Q: The target is a nucleotide pyrophosphohydrolase from Planctomycetota: MSEKIKRGQRVPVPLLRGQYKLIVQHALADDHRFGQAVLSGGRQQIDVTLAELEDLLGCIVTAANDCHDGELEYALDALYDRLDGILYSYDEMD

The starting design is a 65-residue minibinder: SKELARRLKIPGDKLIYHAKKRVKSEEGKKAVEELKSFLKNVDFEKNPEEVMEAINRLIEILAKQ

Structure prediction before any mutation:
């Protein structure tokens, strides 16, 4: 069911339109820990470890909880659901 | 310590997030908002037992849906 990876291995996280901007604005925007987004056919992607992805999800959750803009909240929910789904598609090997 | 306080905030925020999406009753929604307000204002370092109690209440609320 899930893909096996080694601890510290980076996995590709393809993003929908506007989602990279949400990450930059709400998930520790001053930090370059998430690698560079790759543009391919107009679609951005980040390459992250599962630990980095978990940290990113925590930042998104905090932003969504404190959000007062329904349009922004909806976008953060969609981003959360996508990233959470990707996280659970992987298992770390011993 | 400050590191322990940080480690408790993320699980609490995740529980609040999921509870807000899943709780249907008005009674439960009010409880979730009260717990959110409590966790936002409490000093995690000075009140670890109260923080843990709030986290356990959120887990219980989620278990009921």
């Amino acid at each position: 069911m899930s893909e096996k990876i080694k601890r510290g291995q980076r996995v590709p996280v393809p993003l929908l339109r506007g989602q990279y901007k949400l990450i930059v604005q709400h998930a520790l925007a001053d930090d370059h820990r998430f690698g560079q987004a790759v543009l391919s056919g107009g679609r951005q992607q980040i390459d992250v470890t599962l630990a980095e992805l978990e940290d990113l999800l925590g930042c998104i959750v905090t932003a969504a909880n404190d959000c007062h803009d329904g349009e922004l909240e909806y976008a953060l929910d969609a981003l959360y659901d996508r990233l959470d789904g990707i996280l659970y598609s992987y298992d770390e090997m011993d | 310590s400050k590191e322990l306080a940080r480690r408790l905030k993320i699980p609490g925020d995740k529980l609040i997030y999921h509870a807000k999406k899943r709780v249907k009753s008005e009674e439960g929604k009010k409880a979730v908002e009260e717990l959110k307000s409590f966790l936002k204002n409490v000093d995690f370092e000075k009140n670890p037992e109260e923080v843990m109690e709030a986290i356990n209440r959120l887990i219980e609320i989620l278990a009921k849906q």

How does it sit?

A: All structures and binding effects here are computed predictions, not laboratory measurements. The binder's first helix lies against a helical patch of the target, with D13, K14, Y17, H18 and K21 meeting a surface that includes the target's V61, T62, N65, D77, Y80 and D81. From the binder's second helix, K36 also reaches target N65.

Q: Call the best design so far the parent. What would you expect from the binder mutations K9F+Y17H? K9 has no steady contact, while Y17 lies against target V61, A64, D77 and Y80 and hydrogen-bonds to D77.

A: Weaker binding, likely, and no reliable pose emerges. Histidine may be too short to replace tyrosine's ring and hydroxyl, though K9F could contribute.

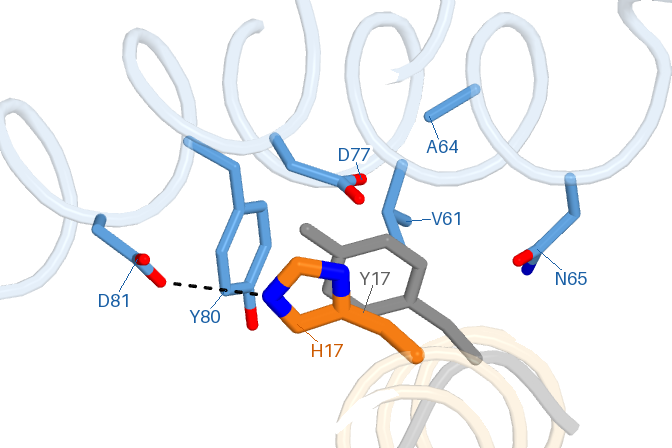
Y17H near target V61, A64, D77 and Y80, with the old side chain gray, the new one orange and target residues blue. The close-ups each come from a single predicted structure, whose polar contacts are dashed; some don't hold up in repeat predictions, and the text doesn't count them.

Q: Does H18K+S37E+L39F push affinity up or down? Only H18 touches the target, packing against and hydrogen-bonding to its Y80.

A: Down, by prediction, with the binder's placement uncertain. Losing a ring beside target Y80 may matter, but so may the second-helix mutations.

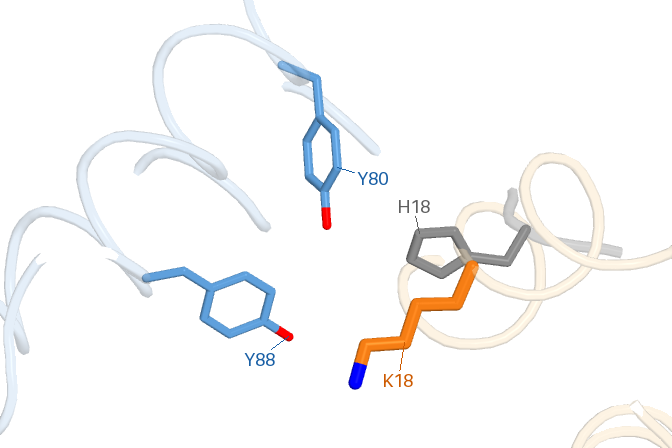
H18K beside target Y80 and Y88.

Q: Rate K14F as positive, negative or null for affinity. K14 rests on target V61.

A: Positive, most likely, so this becomes the parent. F14 covers target L57, G58, V61 and Y80. A broad nonpolar ring probably suits this hydrophobic patch better than a charged chain, especially where glycine leaves room.

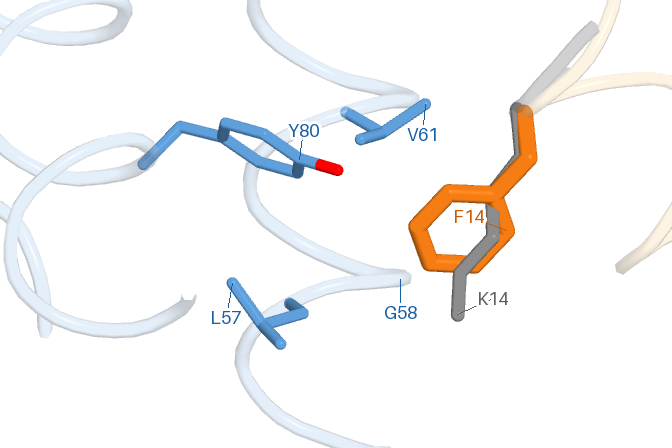
K14F among target L57, G58, V61 and Y80.

Q: Would F14K+G28K+S37E be worth keeping? F14 covers that patch, while G28 and S37 make no lasting target contact.

A: No, predicted binding declines sharply, with no dependable pose. Giving up the ring is the likeliest cause, although the other mutations aren't separated from it.

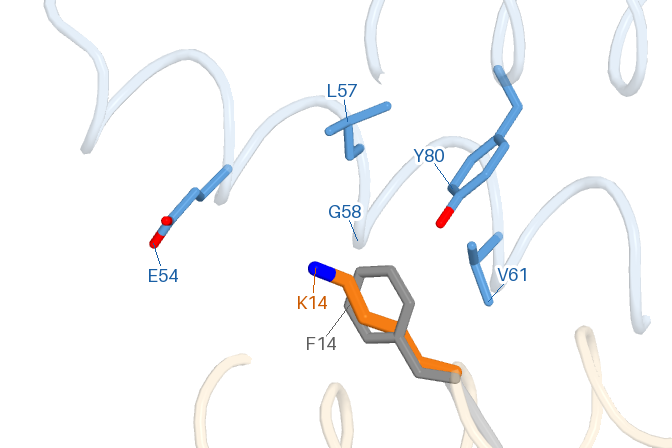
F14K near target E54, L57, G58, V61 and Y80.

Q: What would you expect from D13N+H18Y? D13 hydrogen-bonds to target T62 and, through its backbone, N65. H18 bonds to and leans on target Y80.

A: Expect weaker binding. N13 keeps both bonds, and Y18 keeps its bond but loses the packing. That loss or the removal of D13's charge could be responsible.

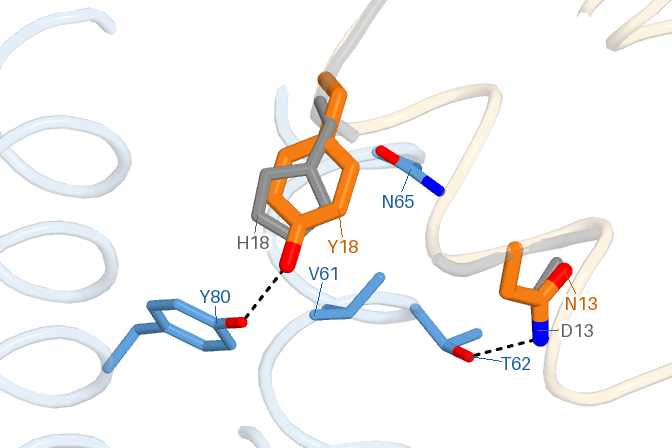
D13N+H18Y with target V61, T62, N65 and Y80.

Q: Which way does F14A move affinity? It removes the ring lying over target L57, G58, V61 and Y80.

A: Down, in the prediction. A14 only grazes target V61. As a lone mutation, it suggests that this position needs bulk as well as nonpolar character.

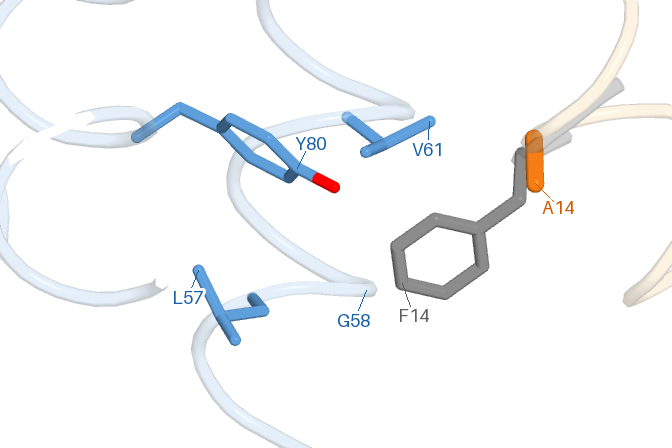
F14A facing target L57, G58, V61 and Y80.

Q: How would you rate F14L+H18F? Both parent rings touch target Y80, and F14 spans the adjoining patch.

A: Negative for affinity, most likely. L14 reaches only target V61, and F18 just brushes Y80. Leucine seems to cover too little surface, though its effect isn't isolated.

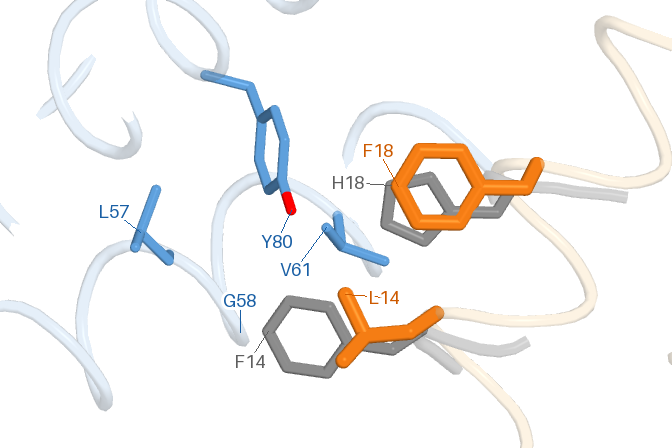
F14L+H18F with target L57, G58, V61 and Y80.

Q: Is Y17F+H18L+K20I worth adopting? Y17, H18 and K20 hydrogen-bond to the target's D77, Y80 and N65 backbone, respectively.

A: No, modelled binding falls steeply and the pose becomes uncertain. None of the new side chains can form those bonds, which plausibly explains it.

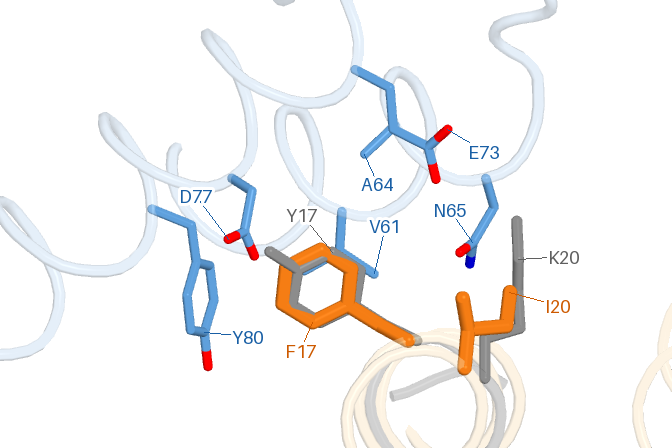
Y17F+K20I near target V61, N65, D77 and Y80.

Q: What should I expect from Y17K+K36Q? Y17 sits on target V61, A64 and Y80 and bonds to D77. K36 touches target N65 and bonds to its backbone.

A: Much weaker binding, probably, with no settled placement. Lysine could in principle pair with target D77, but it lacks tyrosine's flat packing surface. K36Q may add to the loss.

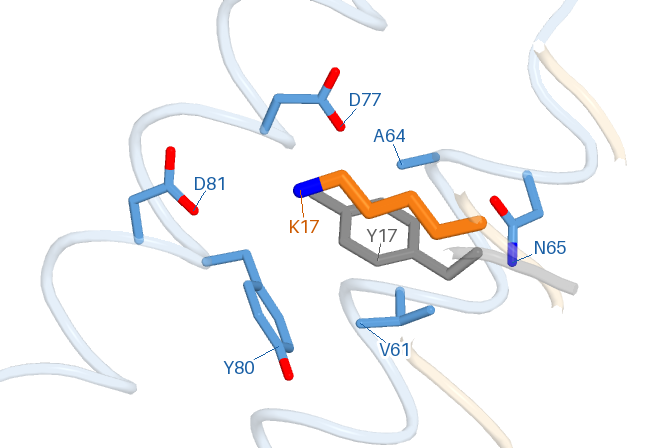
Y17K among target V61, A64, D77 and Y80.

Q: Does H18F+K36F send affinity up or down? H18 and K36 each pack and hydrogen-bond, at target Y80 and N65 respectively.

A: Up, by prediction, and both mutations join the parent. F18 lies against target Y80 and F36 against N65. Those hydrogen bonds appear dispensable when rings supply packing, but neither mutation can take sole credit.

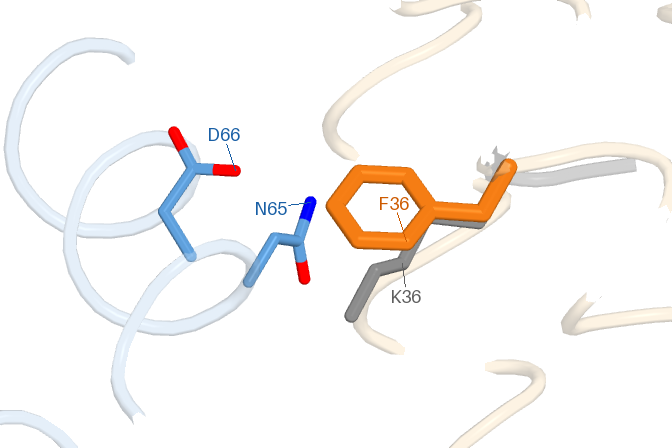
K36F beside target N65 and D66.

Q: Rate Y17D+F36Y. Y17 still bridges the target's nonpolar patch and D77, and F36 rests on target N65.

A: Strongly negative, most likely, with no trustworthy pose. Aspartate removes the ring and would put negative charge near target D77, a plausible repulsion. The share due to F36Y is unknown.

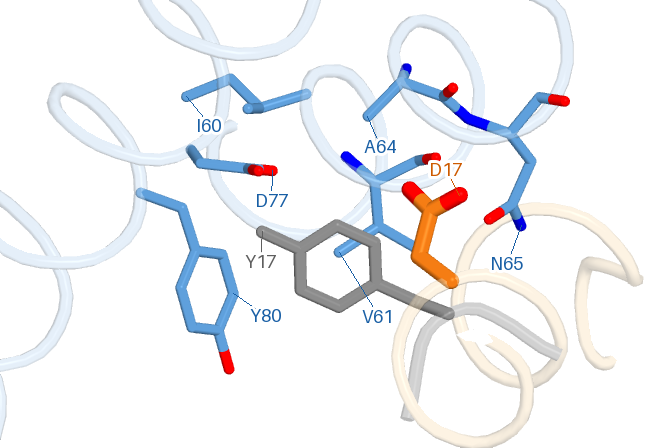
Y17D laid onto the parent's pose, near target V61, A64, D77 and Y80.

Q: Would Y17H+F36Y+K40M be worth keeping? Y17 and F36 have those same contacts, and K40 forms a salt bridge with target D66.

A: No, computed binding is far weaker, and the binder has no clear position. Histidine again may fall short of tyrosine's reach, but the lost charge and F36Y cloud the picture.

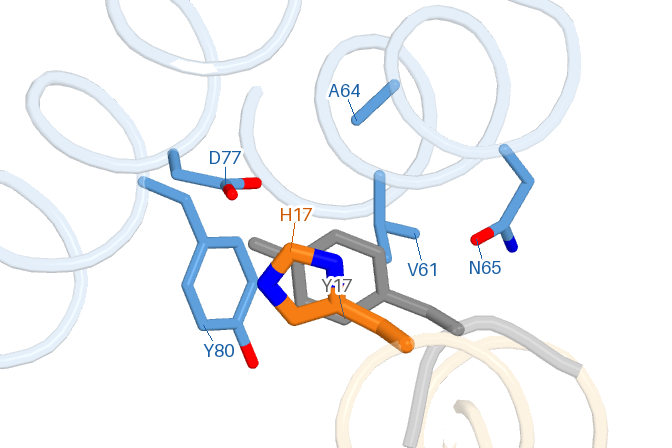
Y17H with target V61, A64, N65, D77 and Y80.

Q: What would you expect from K20H+F36T? K20 bonds to the backbone of target N65, the residue F36 leans on.

A: Expect much weaker binding. Neither H20 nor T36 holds a target contact, probably because both are too short.

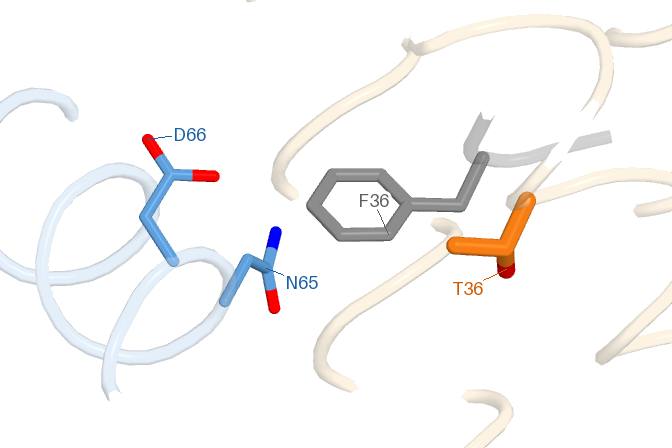
F36T beside target N65 and D66.

Q: Up or down for K21L? In the parent, K21 forms salt bridges with target E73 and D77.

A: Predicted affinity goes far down, and no convincing pose remains. Leucine cannot pair with those acids, so this single mutation points to a need for positive charge.

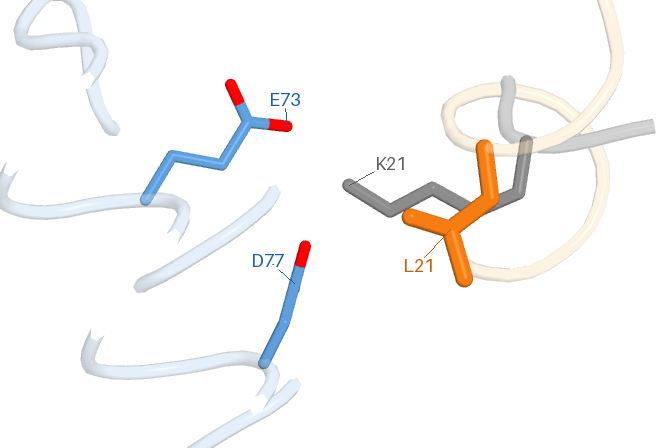
K21L facing target E73 and D77.

Q: Rate K20R+K21R. These lysines meet the target's N65 backbone and its E73 and D77, respectively.

A: Positive, most likely, and this design becomes the parent. R20 keeps the hydrogen bond and R21 the salt bridges. Arginine's reach and broad charged group may improve the geometry, though the unchanged partners don't establish why.

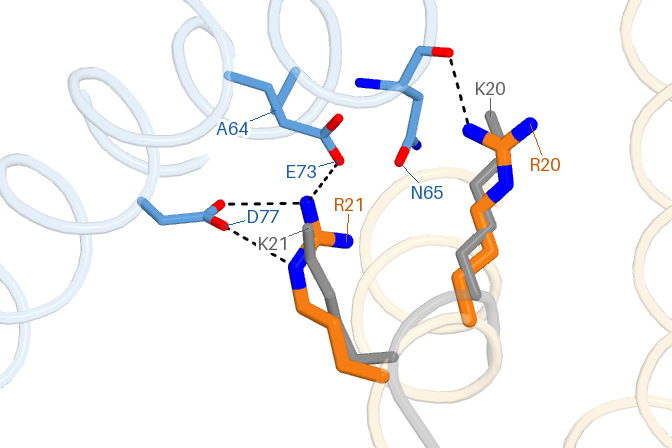
K20R+K21R with target A64, N65, E73 and D77.

Q: Is F14L+I16K worth adopting? F14 covers target L57, G58, V61 and Y80, and I16 touches target N65.

A: No, predicted binding drops greatly, leaving the pose unresolved. Leucine may again underfill the patch, while lysine may disturb the packing at target N65.

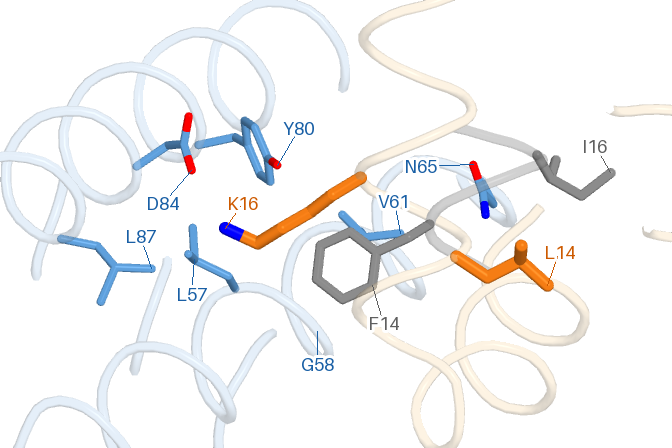
F14L+I16K laid onto the parent's pose, near target L57, V61, N65 and Y80.

Q: What would you expect from P11I+G12A+L35I? None of these residues, two in the first helix and one in the second, steadily touches the target.

A: Stronger binding, probably, so all are kept. The new residues also stay off the target, so contacts don't explain the gain. Replacing proline and glycine might steady the first helix.

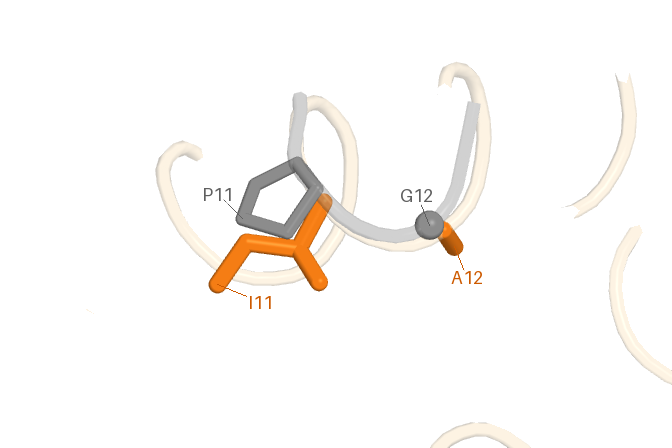
P11I+G12A, with no target residue close enough to draw.

Q: Which design is best overall?

A: That one, with predicted binding far better than the start's. It carries P11I+G12A+K14F+H18F+K20R+K21R+L35I+K36F: SKELARRLKIIADFLIYFARRRVKSEEGKKAVEEIFSFLKNVDFEKNPEEVMEAINRLIEILAKQ

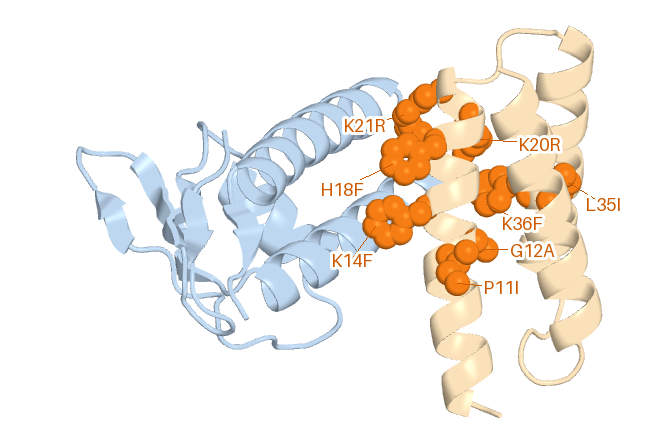
The final complex, with the target pale blue, the binder pale orange and side chains that differ from the start as orange spheres.

Q: What does this target want from a binder?

A: The predictions favor a helix with an aromatic center and polar edges. In the center, F14 covers the target's L57, G58, V61 and Y80, while Y17 packs alongside and bonds to target D77. At the edges, they favor D13 bonding to target T62, a long hydrogen-bond donor at 20 for the target's N65 backbone, and positive charge at 21 for target E73 and D77, with paired arginines ahead of lysines. F18 on target Y80 and F36 on target N65 are favored together, and I16 adds packing at N65.

They argue against shrinking or charging binder position 14, removing the charge at 21, or shortening 20 and 36 together. Every design replacing Y17 is also predicted to bind more weakly, though each carries other mutations too.